# Mutating a nanobody against Phage Tail Protein X

The nanobody covers a patch of helices and loops on Phage Tail Protein X from Chitinophagaceae. This surface mixes hydrophobic side chains, including phenylalanine, methionine and proline, with an arginine and several aspartates.

Target sequence: MPDNIRQYTTIGGERWDSIATARYGDPFKMGDLIAANPDIPFYDVFPQGVIVNVPIIEKVEVKTSLEQSVPWKQ

Starting nanobody: QVQLQESGGGLVQAGGSLRLSCAASGYTFGILAMGWYRQAPGKEREFVAAIDKYGTTYYADSVKGRFTISRDNAKNTVYLQMNSLKPEDTAVYYCAALVRGRGVREYWGQGTQVTVSS

In silico complex, binder last:
Amino acid sequence: MPDNIRQYTTIGGERWDSIATARYGDPFKMGDLIAANPDIPFYDVFPQGVIVNVPIIEKVEVKTSLEQSVPWKQ
Amino acid sequence: QVQLQESGGGLVQAGGSLRLSCAASGYTFGILAMGWYRQAPGKEREFVAAIDKYGTTYYADSVKGRFTISRDNAKNTVYLQMNSLKPEDTAVYYCAALVRGRGVREYWGQGTQVTVSS
Repeated sequence: MPDNIRQYTTIGGERWDSIATARYGDPFKMGDLIAANPDIPFYDVFPQGVIVNVPIIEKVEVKTSLEQSVPWKQ
Repeated sequence: QVQLQESGGGLVQAGGSLRLSCAASGYTFGILAMGWYRQAPGKEREFVAAIDKYGTTYYADSVKGRFTISRDNAKNTVYLQMNSLKPEDTAVYYCAALVRGRGVREYWGQGTQVTVSS
């Protein structure tokens, strides 16, 4: 299944970094959110009802048996 | 482009304190957030703390209540005050900045070693 994105509909008052922190535990992942939503204006604060694509990102611990996915981390 | 200069690492006994600094220069106008990651030997780099351009602070659960991030906007410098240090806080600490230009880019400092002895 290649479905690696979930959608989140904003309730208003969110920011890019607060969404990233809630979803990934890391506000710096807002860069990934912005890249996944090129059609969304760069809001300082989101209004209600914006549909945000939220890429599924594996946790910082990259011990998947489907293989070591971080190239320099062997 | 943005350059990050870290300072303040060192050796400290458990229960002690250190203060890390990270000064940003270059295209600082586009900085969306600055903060700290750490990497212990054999582990993945992990998020520690951040402060965004609005002043909102974020902390990993493992450091919440012990570490405080702050910013001096006049100097484009962020600080990480680390209190009640534990041996498990031993790591290389990296300053990071997320910068908006035409896209969003991550910039990293060189890293500073923090060693907490028991």

All structures and all effects on binding are computed rather than measured. Each round mutates the template, meaning the best design so far. Numbering is sequential along each chain, and residues belong to the binder unless marked as the target's.

## Round 1: Leu32 to Phe, Tyr54 to Lys, Leu98 to Ile

Would these three mutations hurt binding?

Result: Yes, they are predicted to hurt. In the template, Leu32 rests on target Met30 and Phe42, Tyr54 hydrogen-bonds to target Asp44, and Leu98 meets target Phe28 and Met30. The variant cannot be placed reliably, so its contacts are unknown.

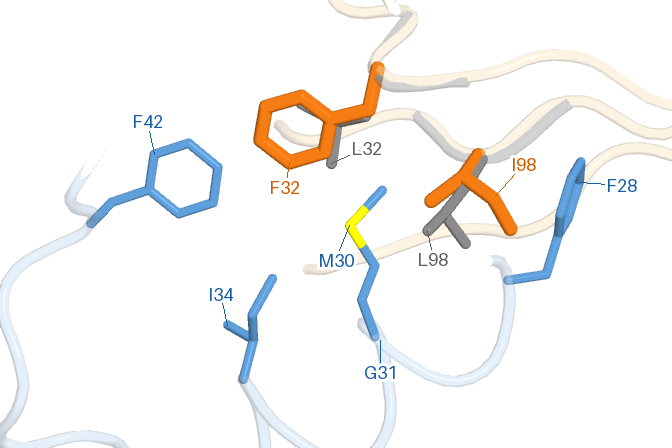
Leu98 to Ile and Leu32 to Phe are overlaid near target Phe28, Met30 and Phe42, with old side chains gray, new ones orange and target residues blue. Each close-up shows one of several predicted models, with close polar atoms joined by dashes; the description keeps to bonds found in a majority of the models.

## Round 2: Thr56 to Leu, Tyr58 to Gly, Leu98 to Arg

Does this combination raise, lower or preserve binding?

Result: It lowers predicted binding, and the pose is uncertain. Thr56 and Tyr58, which hydrogen-bond to target Arg15 and Asp17 respectively, lose their hydroxyls, while Arg98 brings charge to a hydrophobic contact. Any of these could contribute.

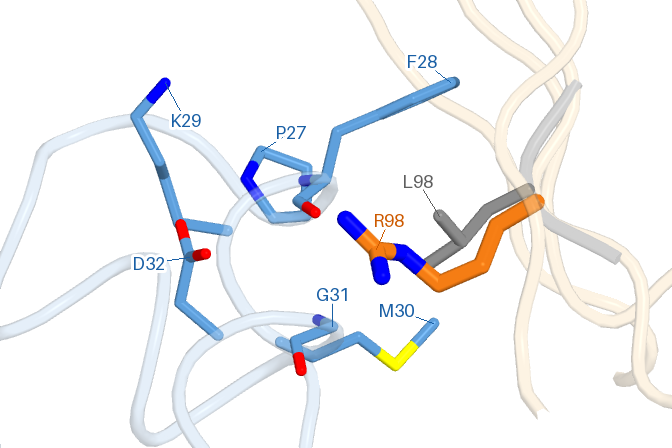
Leu98 to Arg is overlaid near target Phe28 and Met30.

## Round 3: Gly35 to Trp, Thr56 to Trp, Leu98 to Phe

Is this variant at least as good as the template?

Result: No, it is predicted to fall short. Gly35 only grazes target Phe28, which Leu98 already contacts. Large rings might crowd that area, but there is no dependable pose to confirm it.

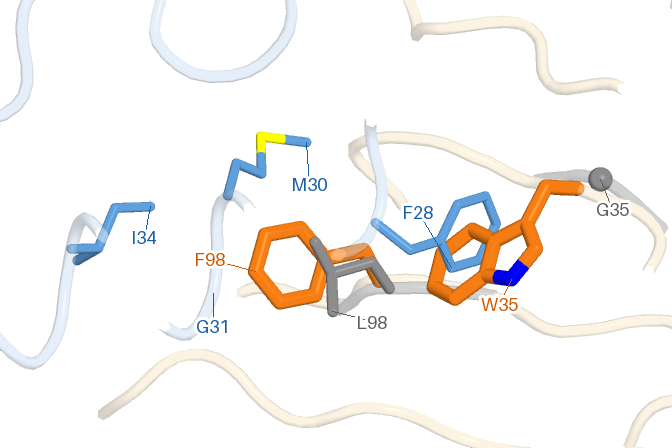
Leu98 to Phe and Gly35 to Trp are overlaid near target Phe28 and Met30.

## Round 4: Tyr58 to Val

What happens to binding when Tyr58 becomes Val?

Result: Predicted binding decreases. Tyr58, in CDR2, hydrogen-bonds to target Asp17 and lies against target Thr21 and Pro27. The new pose is unresolved, but valine is short and has no hydroxyl, so it probably cannot fill either role.

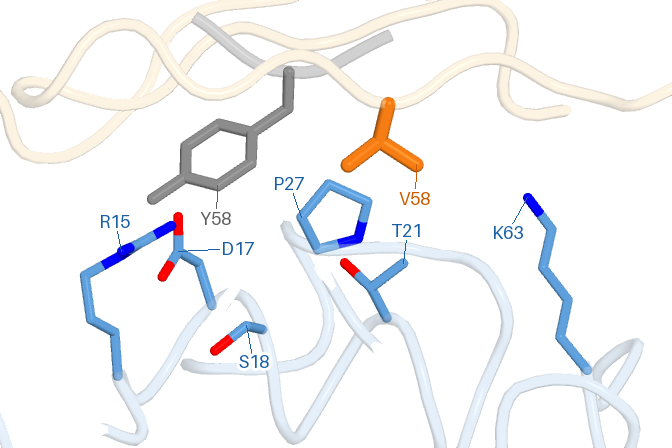
Tyr58 to Val appears beside target Asp17, Thr21 and Pro27.

## Round 5: Tyr54 to Arg

With Arg replacing Tyr54, would the binder hold on more firmly?

Result: No, less firmly in the prediction. Tyr54 touches target Arg15 and Asp44. Arginine could pair with the aspartate, but repulsion from the target's arginine may outweigh that. Without a trustworthy pose, this remains an inference.

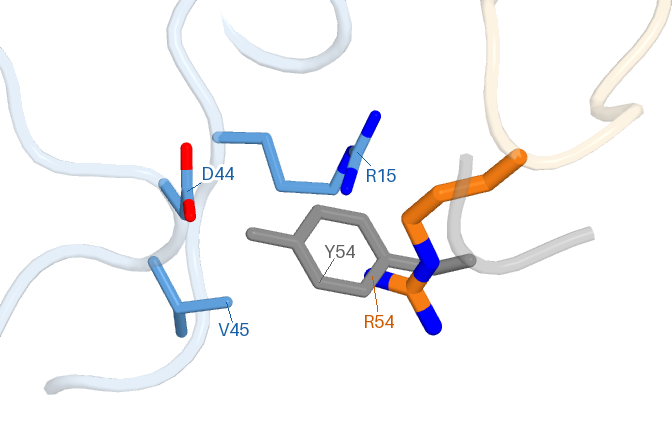
Tyr54 to Arg appears beside target Arg15 and Asp44.

## Round 6: Ala33 to Trp, Val104 to Trp

Would these two tryptophans make the nanobody bind any differently?

Result: Yes, it is expected to bind more weakly. Ala33 sits against target Phe28, and Val104 against target Gly31 and Ile34. Tryptophan may be too bulky at either site, though the variant's placement is unclear.

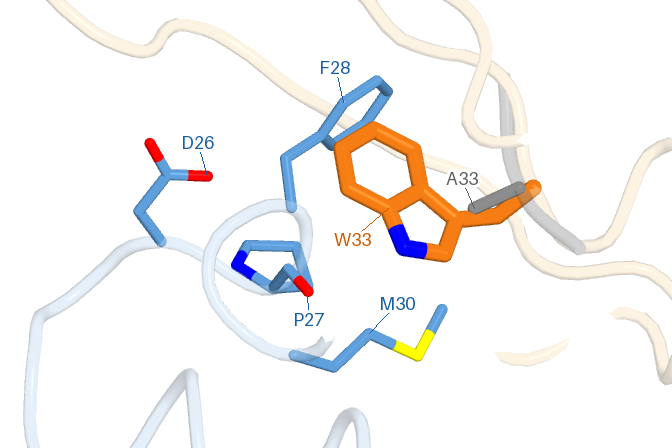
Ala33 to Trp is overlaid near target Pro27, Phe28 and Met30.

## Round 7: Ala33 to Tyr, Leu98 to Ile, Arg100 to Trp

Would this trio hurt how the binder sticks?

Result: Yes, it is predicted to hurt. Ala33 and Leu98 both contact target Phe28, while Arg100 leans on target Phe42. No reliable arrangement emerges for the variant, and no one mutation can be blamed.

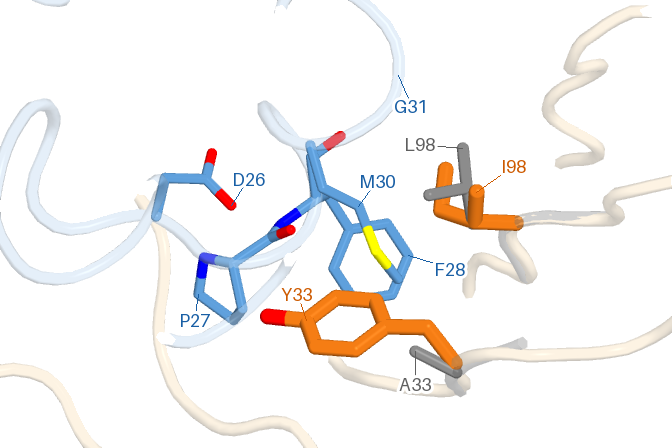
Ala33 to Tyr and Leu98 to Ile are overlaid near target Phe28 and Met30.

## Round 8: Leu32 to Ser, Tyr58 to Arg

Does this pair raise, lower or preserve binding?

Result: It lowers computed binding, so the starting design remains the template. The pose is doubtful, but serine likely covers target Met30 and Phe42 poorly, and arginine lacks the ring that lies on target Pro27.

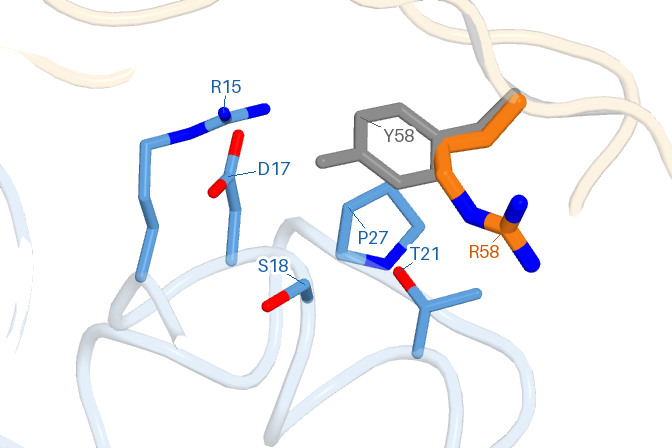
Tyr58 to Arg is overlaid near target Arg15, Asp17 and Pro27.

## Round 9: Ala33 to Leu, Leu98 to Ile

Does a variant with Leu33 and Ile98 at least match the template?

Result: Yes, and it is predicted to surpass it by far, becoming the new template. Where Ala33 reaches only target Phe28, Leu33 also reaches target Pro27 and Met30. Ile98 keeps the partners of Leu98. The binder shifts: Phe47 gains target Phe28, Tyr58 touches target Ser18 and hydrogen-bonds to its backbone, and Val104 leaves target Gly31.

Leucine at 33 plausibly fills hydrophobic space that large, rigid rings cannot fit, although neither mutation is tested alone.

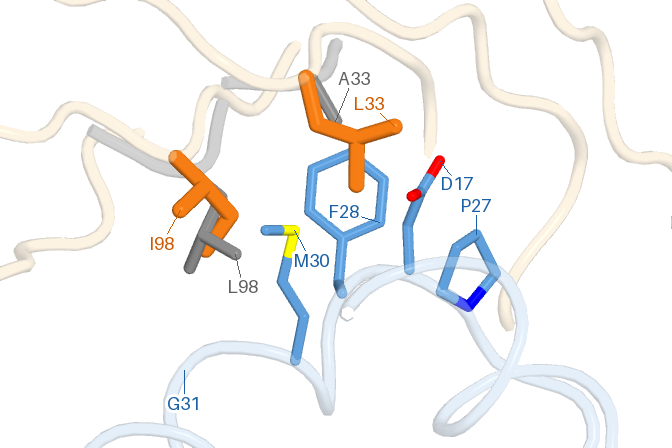
Ala33 to Leu and Leu98 to Ile appear beside target Pro27, Phe28 and Met30.

## Round 10: Tyr54 to Asn

What happens to binding if Tyr54 becomes Asn?

Result: Predicted binding stays about level, and the template is kept. Asn54 loses target Asp44 and only brushes target Arg15, while Tyr58 lets go of target Ser18. These contacts apparently contribute little.

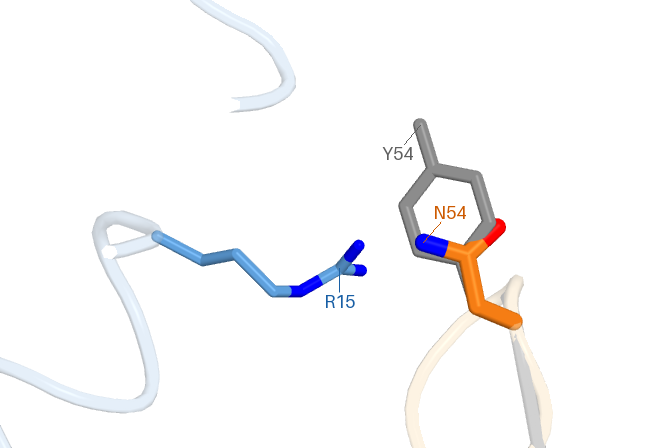
Tyr54 to Asn is overlaid near target Arg15.

## Round 11: Asp52 to Ala, Val99 to Ile, Glu106 to Ile

With these three mutations, would the binder hold on more firmly?

Result: Yes, more firmly in the prediction, and all three carry forward. Asp52 forms a salt bridge with target Arg15 but also sits near the negative target Asp17. Ala52 gives up both the attraction and the repulsion. In the shifted pose, Tyr58 gains a hydrogen bond to target Arg15 and stops resting on target Ser18, while Tyr54 leaves target Arg15.

Before and after, position 99 has no steady contact and position 106 only skims target Phe28. Relief of charge repulsion is therefore a plausible cause, but it is not isolated.

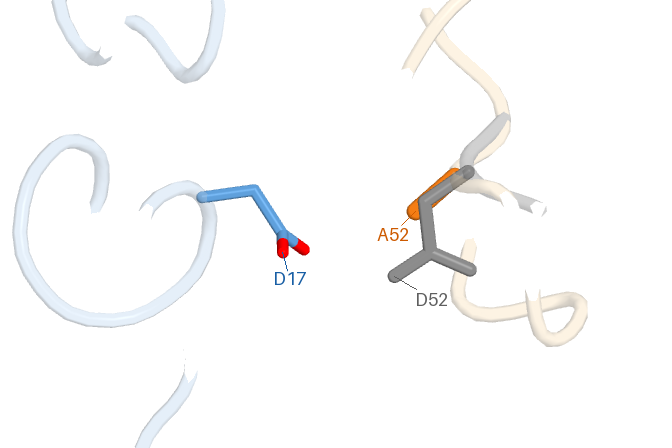
Asp52 to Ala is overlaid near target Asp17.

## Round 12: Tyr54 to Leu

Would Tyr54 to Leu leave the nanobody binding any differently?

Result: No, essentially no differently as modelled, so Tyr54 stays. Leucine trades contact with target Asp44, including a hydrogen bond, for contact with target Arg15. The exchange seems about even.

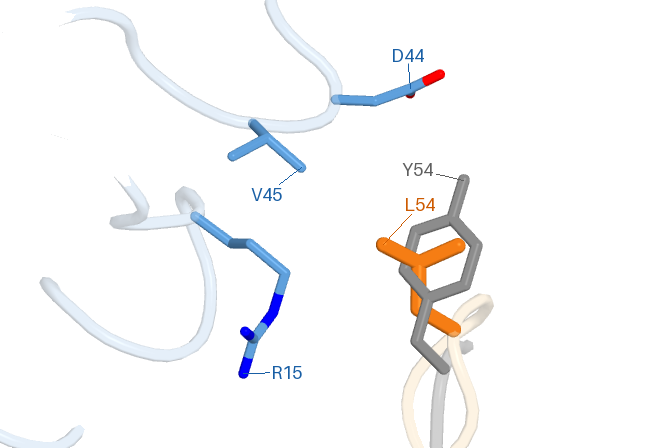
Tyr54 to Leu appears beside target Arg15 and Asp44.

## Round 13: Ile106 to Met

Would Ile106 to Met hurt binding?

Result: No, it is actually predicted to help, and Met106 joins the template. Ile106, in CDR3, hardly reaches target Phe28, whereas methionine settles against it as the pose shifts. Its longer, flexible side chain probably closes a gap beside the ring.

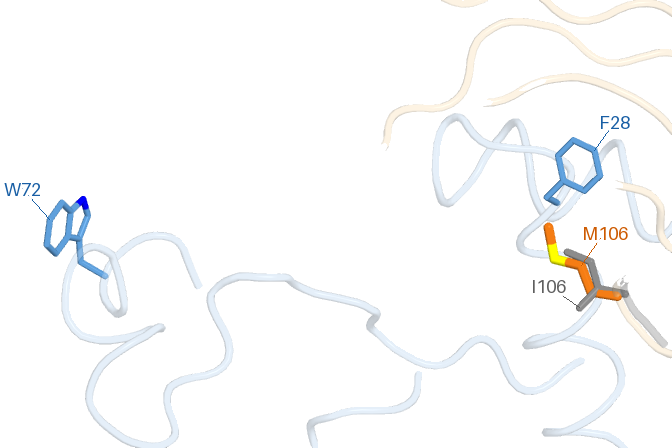
Ile106 to Met appears beside target Phe28 and Trp72.

## Round 14: Tyr58 to Trp, Val104 to Ile

Do these larger side chains raise, lower or preserve binding?

Result: They lower predicted binding sharply. Trp58 still lies against target Asp17, Thr21 and Pro27, but loses tyrosine's hydrogen bonds to target Arg15 and Asp17. Ile104 keeps target Ile34 and adds target Phe42. The lost bonds are the likelier cause, though Ile104 may contribute.

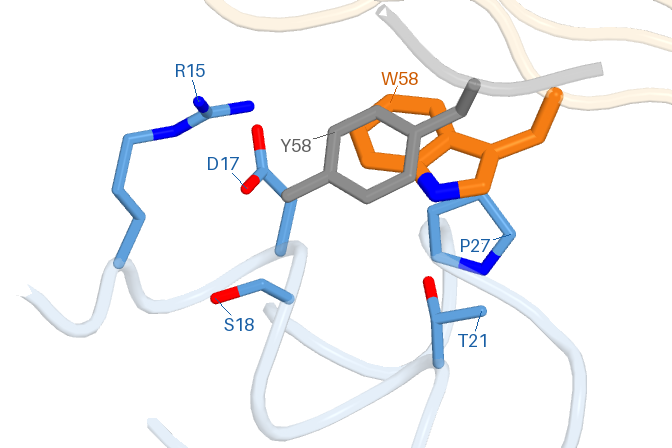
Tyr58 to Trp appears beside target Arg15, Asp17 and Pro27.

## Round 15: Lys53 to Gly

Is the Lys53 to Gly variant at least as good as the template?

Result: No, its predicted binding falls short. Lys53 forms a salt bridge with target Asp44, while glycine makes no lasting contact and may loosen CDR2. Tyr54 regains target Arg15, apparently without making up the loss.

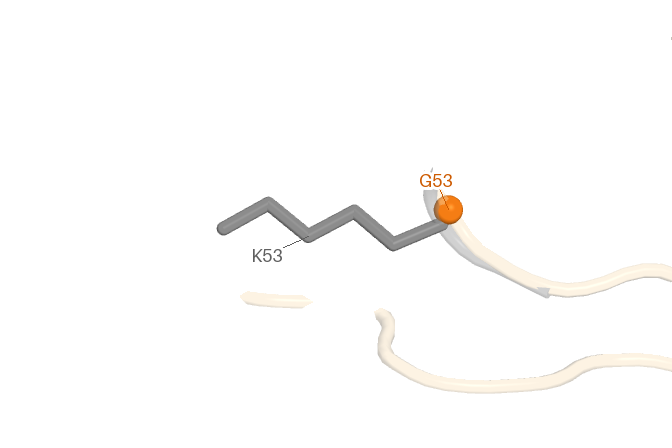
Lys53 to Gly is shown as an overlay, with no target residue close enough to draw.

## Round 16: Tyr54 to Leu

What does Tyr54 to Leu do to binding now that Met106 is present?

Result: Computed binding stays put, and so does the template. Leu54 loses the hydrogen bond to target Asp44 and only grazes target Arg15, Asp44 and Val45, while Ala52 settles against target Asp17. That bond again looks dispensable.

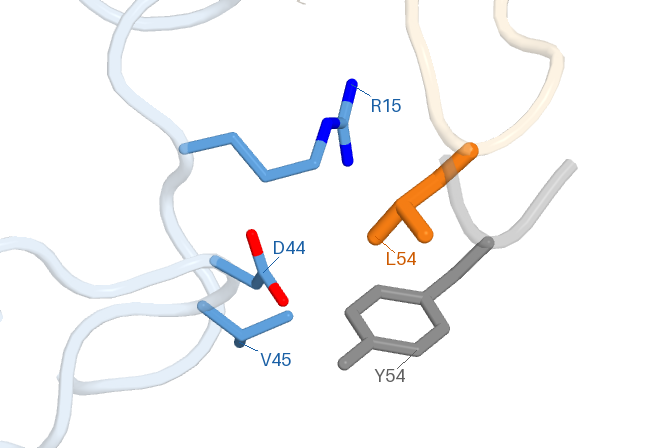
Tyr54 to Leu appears beside target Arg15, Asp44 and Val45.

## Round 17: Leu32 to Phe, Gly35 to Arg

With Phe32 and Arg35, would the binder hold on more firmly?

Result: No, far less firmly by prediction. Phenylalanine may fit target Met30 and Phe42 worse than leucine, and arginine could force bulk and charge toward target Phe28. No credible pose is available to check either idea.

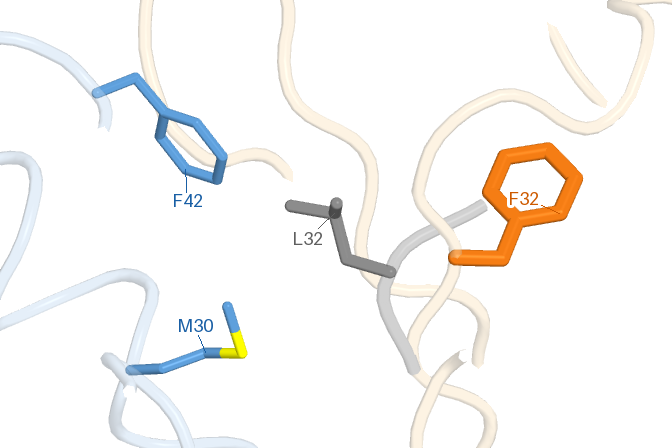
Leu32 to Phe is overlaid near target Met30 and Phe42.

## Round 18: Gly35 to Asp, Ala52 to Val

Would Asp35 and Val52 make the nanobody bind any differently?

Result: Yes, it is expected to bind far more weakly. Gly35 and Ala52 lightly touch target Phe28 and Asp17, respectively. Aspartate might bury a charge and valine might crowd its neighbors, but the new contacts cannot be determined.

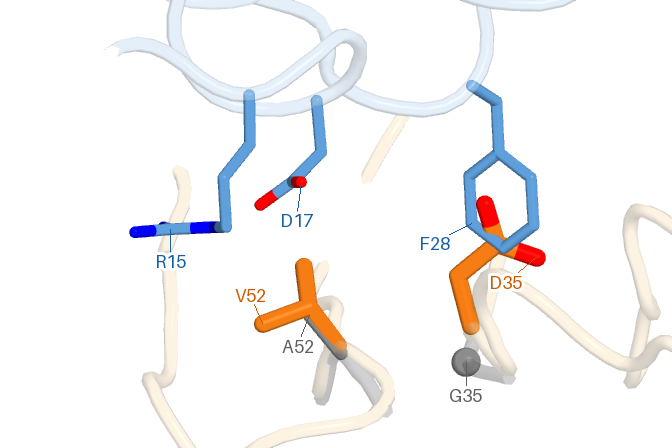
Ala52 to Val and Gly35 to Asp are overlaid near target Arg15, Asp17 and Phe28.

## The best design

The template from round 13 is the best overall, with a confidently modelled interface and far better predicted binding than the start. It carries Ala33 to Leu, Asp52 to Ala, Leu98 to Ile, Val99 to Ile and Glu106 to Met.

Final sequence: QVQLQESGGGLVQAGGSLRLSCAASGYTFGILLMGWYRQAPGKEREFVAAIAKYGTTYYADSVKGRFTISRDNAKNTVYLQMNSLKPEDTAVYYCAAIIRGRGVRMYWGQGTQVTVSS

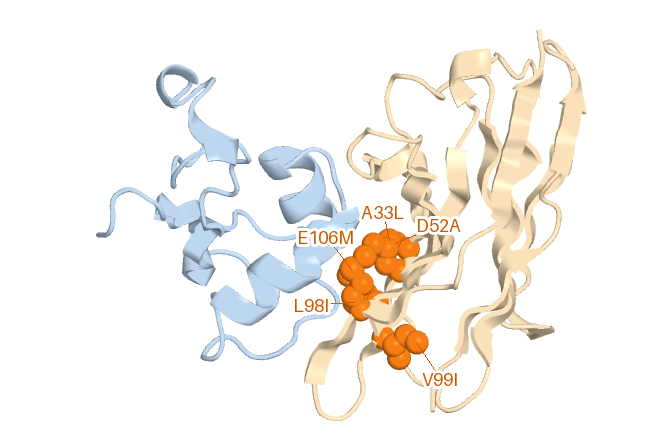
The final complex shows the target in pale blue and the binder in pale orange, with mutated side chains as orange spheres.

## What this target wants

The predictions favor a hydrophobic enclosure around target Phe28, built from Leu33, Tyr37, Phe47, Ala50, Ala96, Ile98 and Met106. Medium-sized, nonaromatic side chains suit positions 33, 98 and 106, though only Met106 shows its benefit in isolation. Leu32 extends the cover over target Met30 and Phe42, and Val104 over target Ile34.

Among polar contacts, they favor Tyr58, which combines a ring with hydrogen bonds to target Arg15 and Asp17, and a positive Lys53 facing target Asp44. Small, neutral alanine appears to suit position 52. Position 54 tolerates tyrosine, asparagine or leucine, but seems to disfavor positive charge.

They argue against replacing Tyr58. More tentatively, since these mutations only occur in combinations, they also argue against replacing Leu32 or Gly35, placing large rings at 33 or 98, or putting arginine at 98.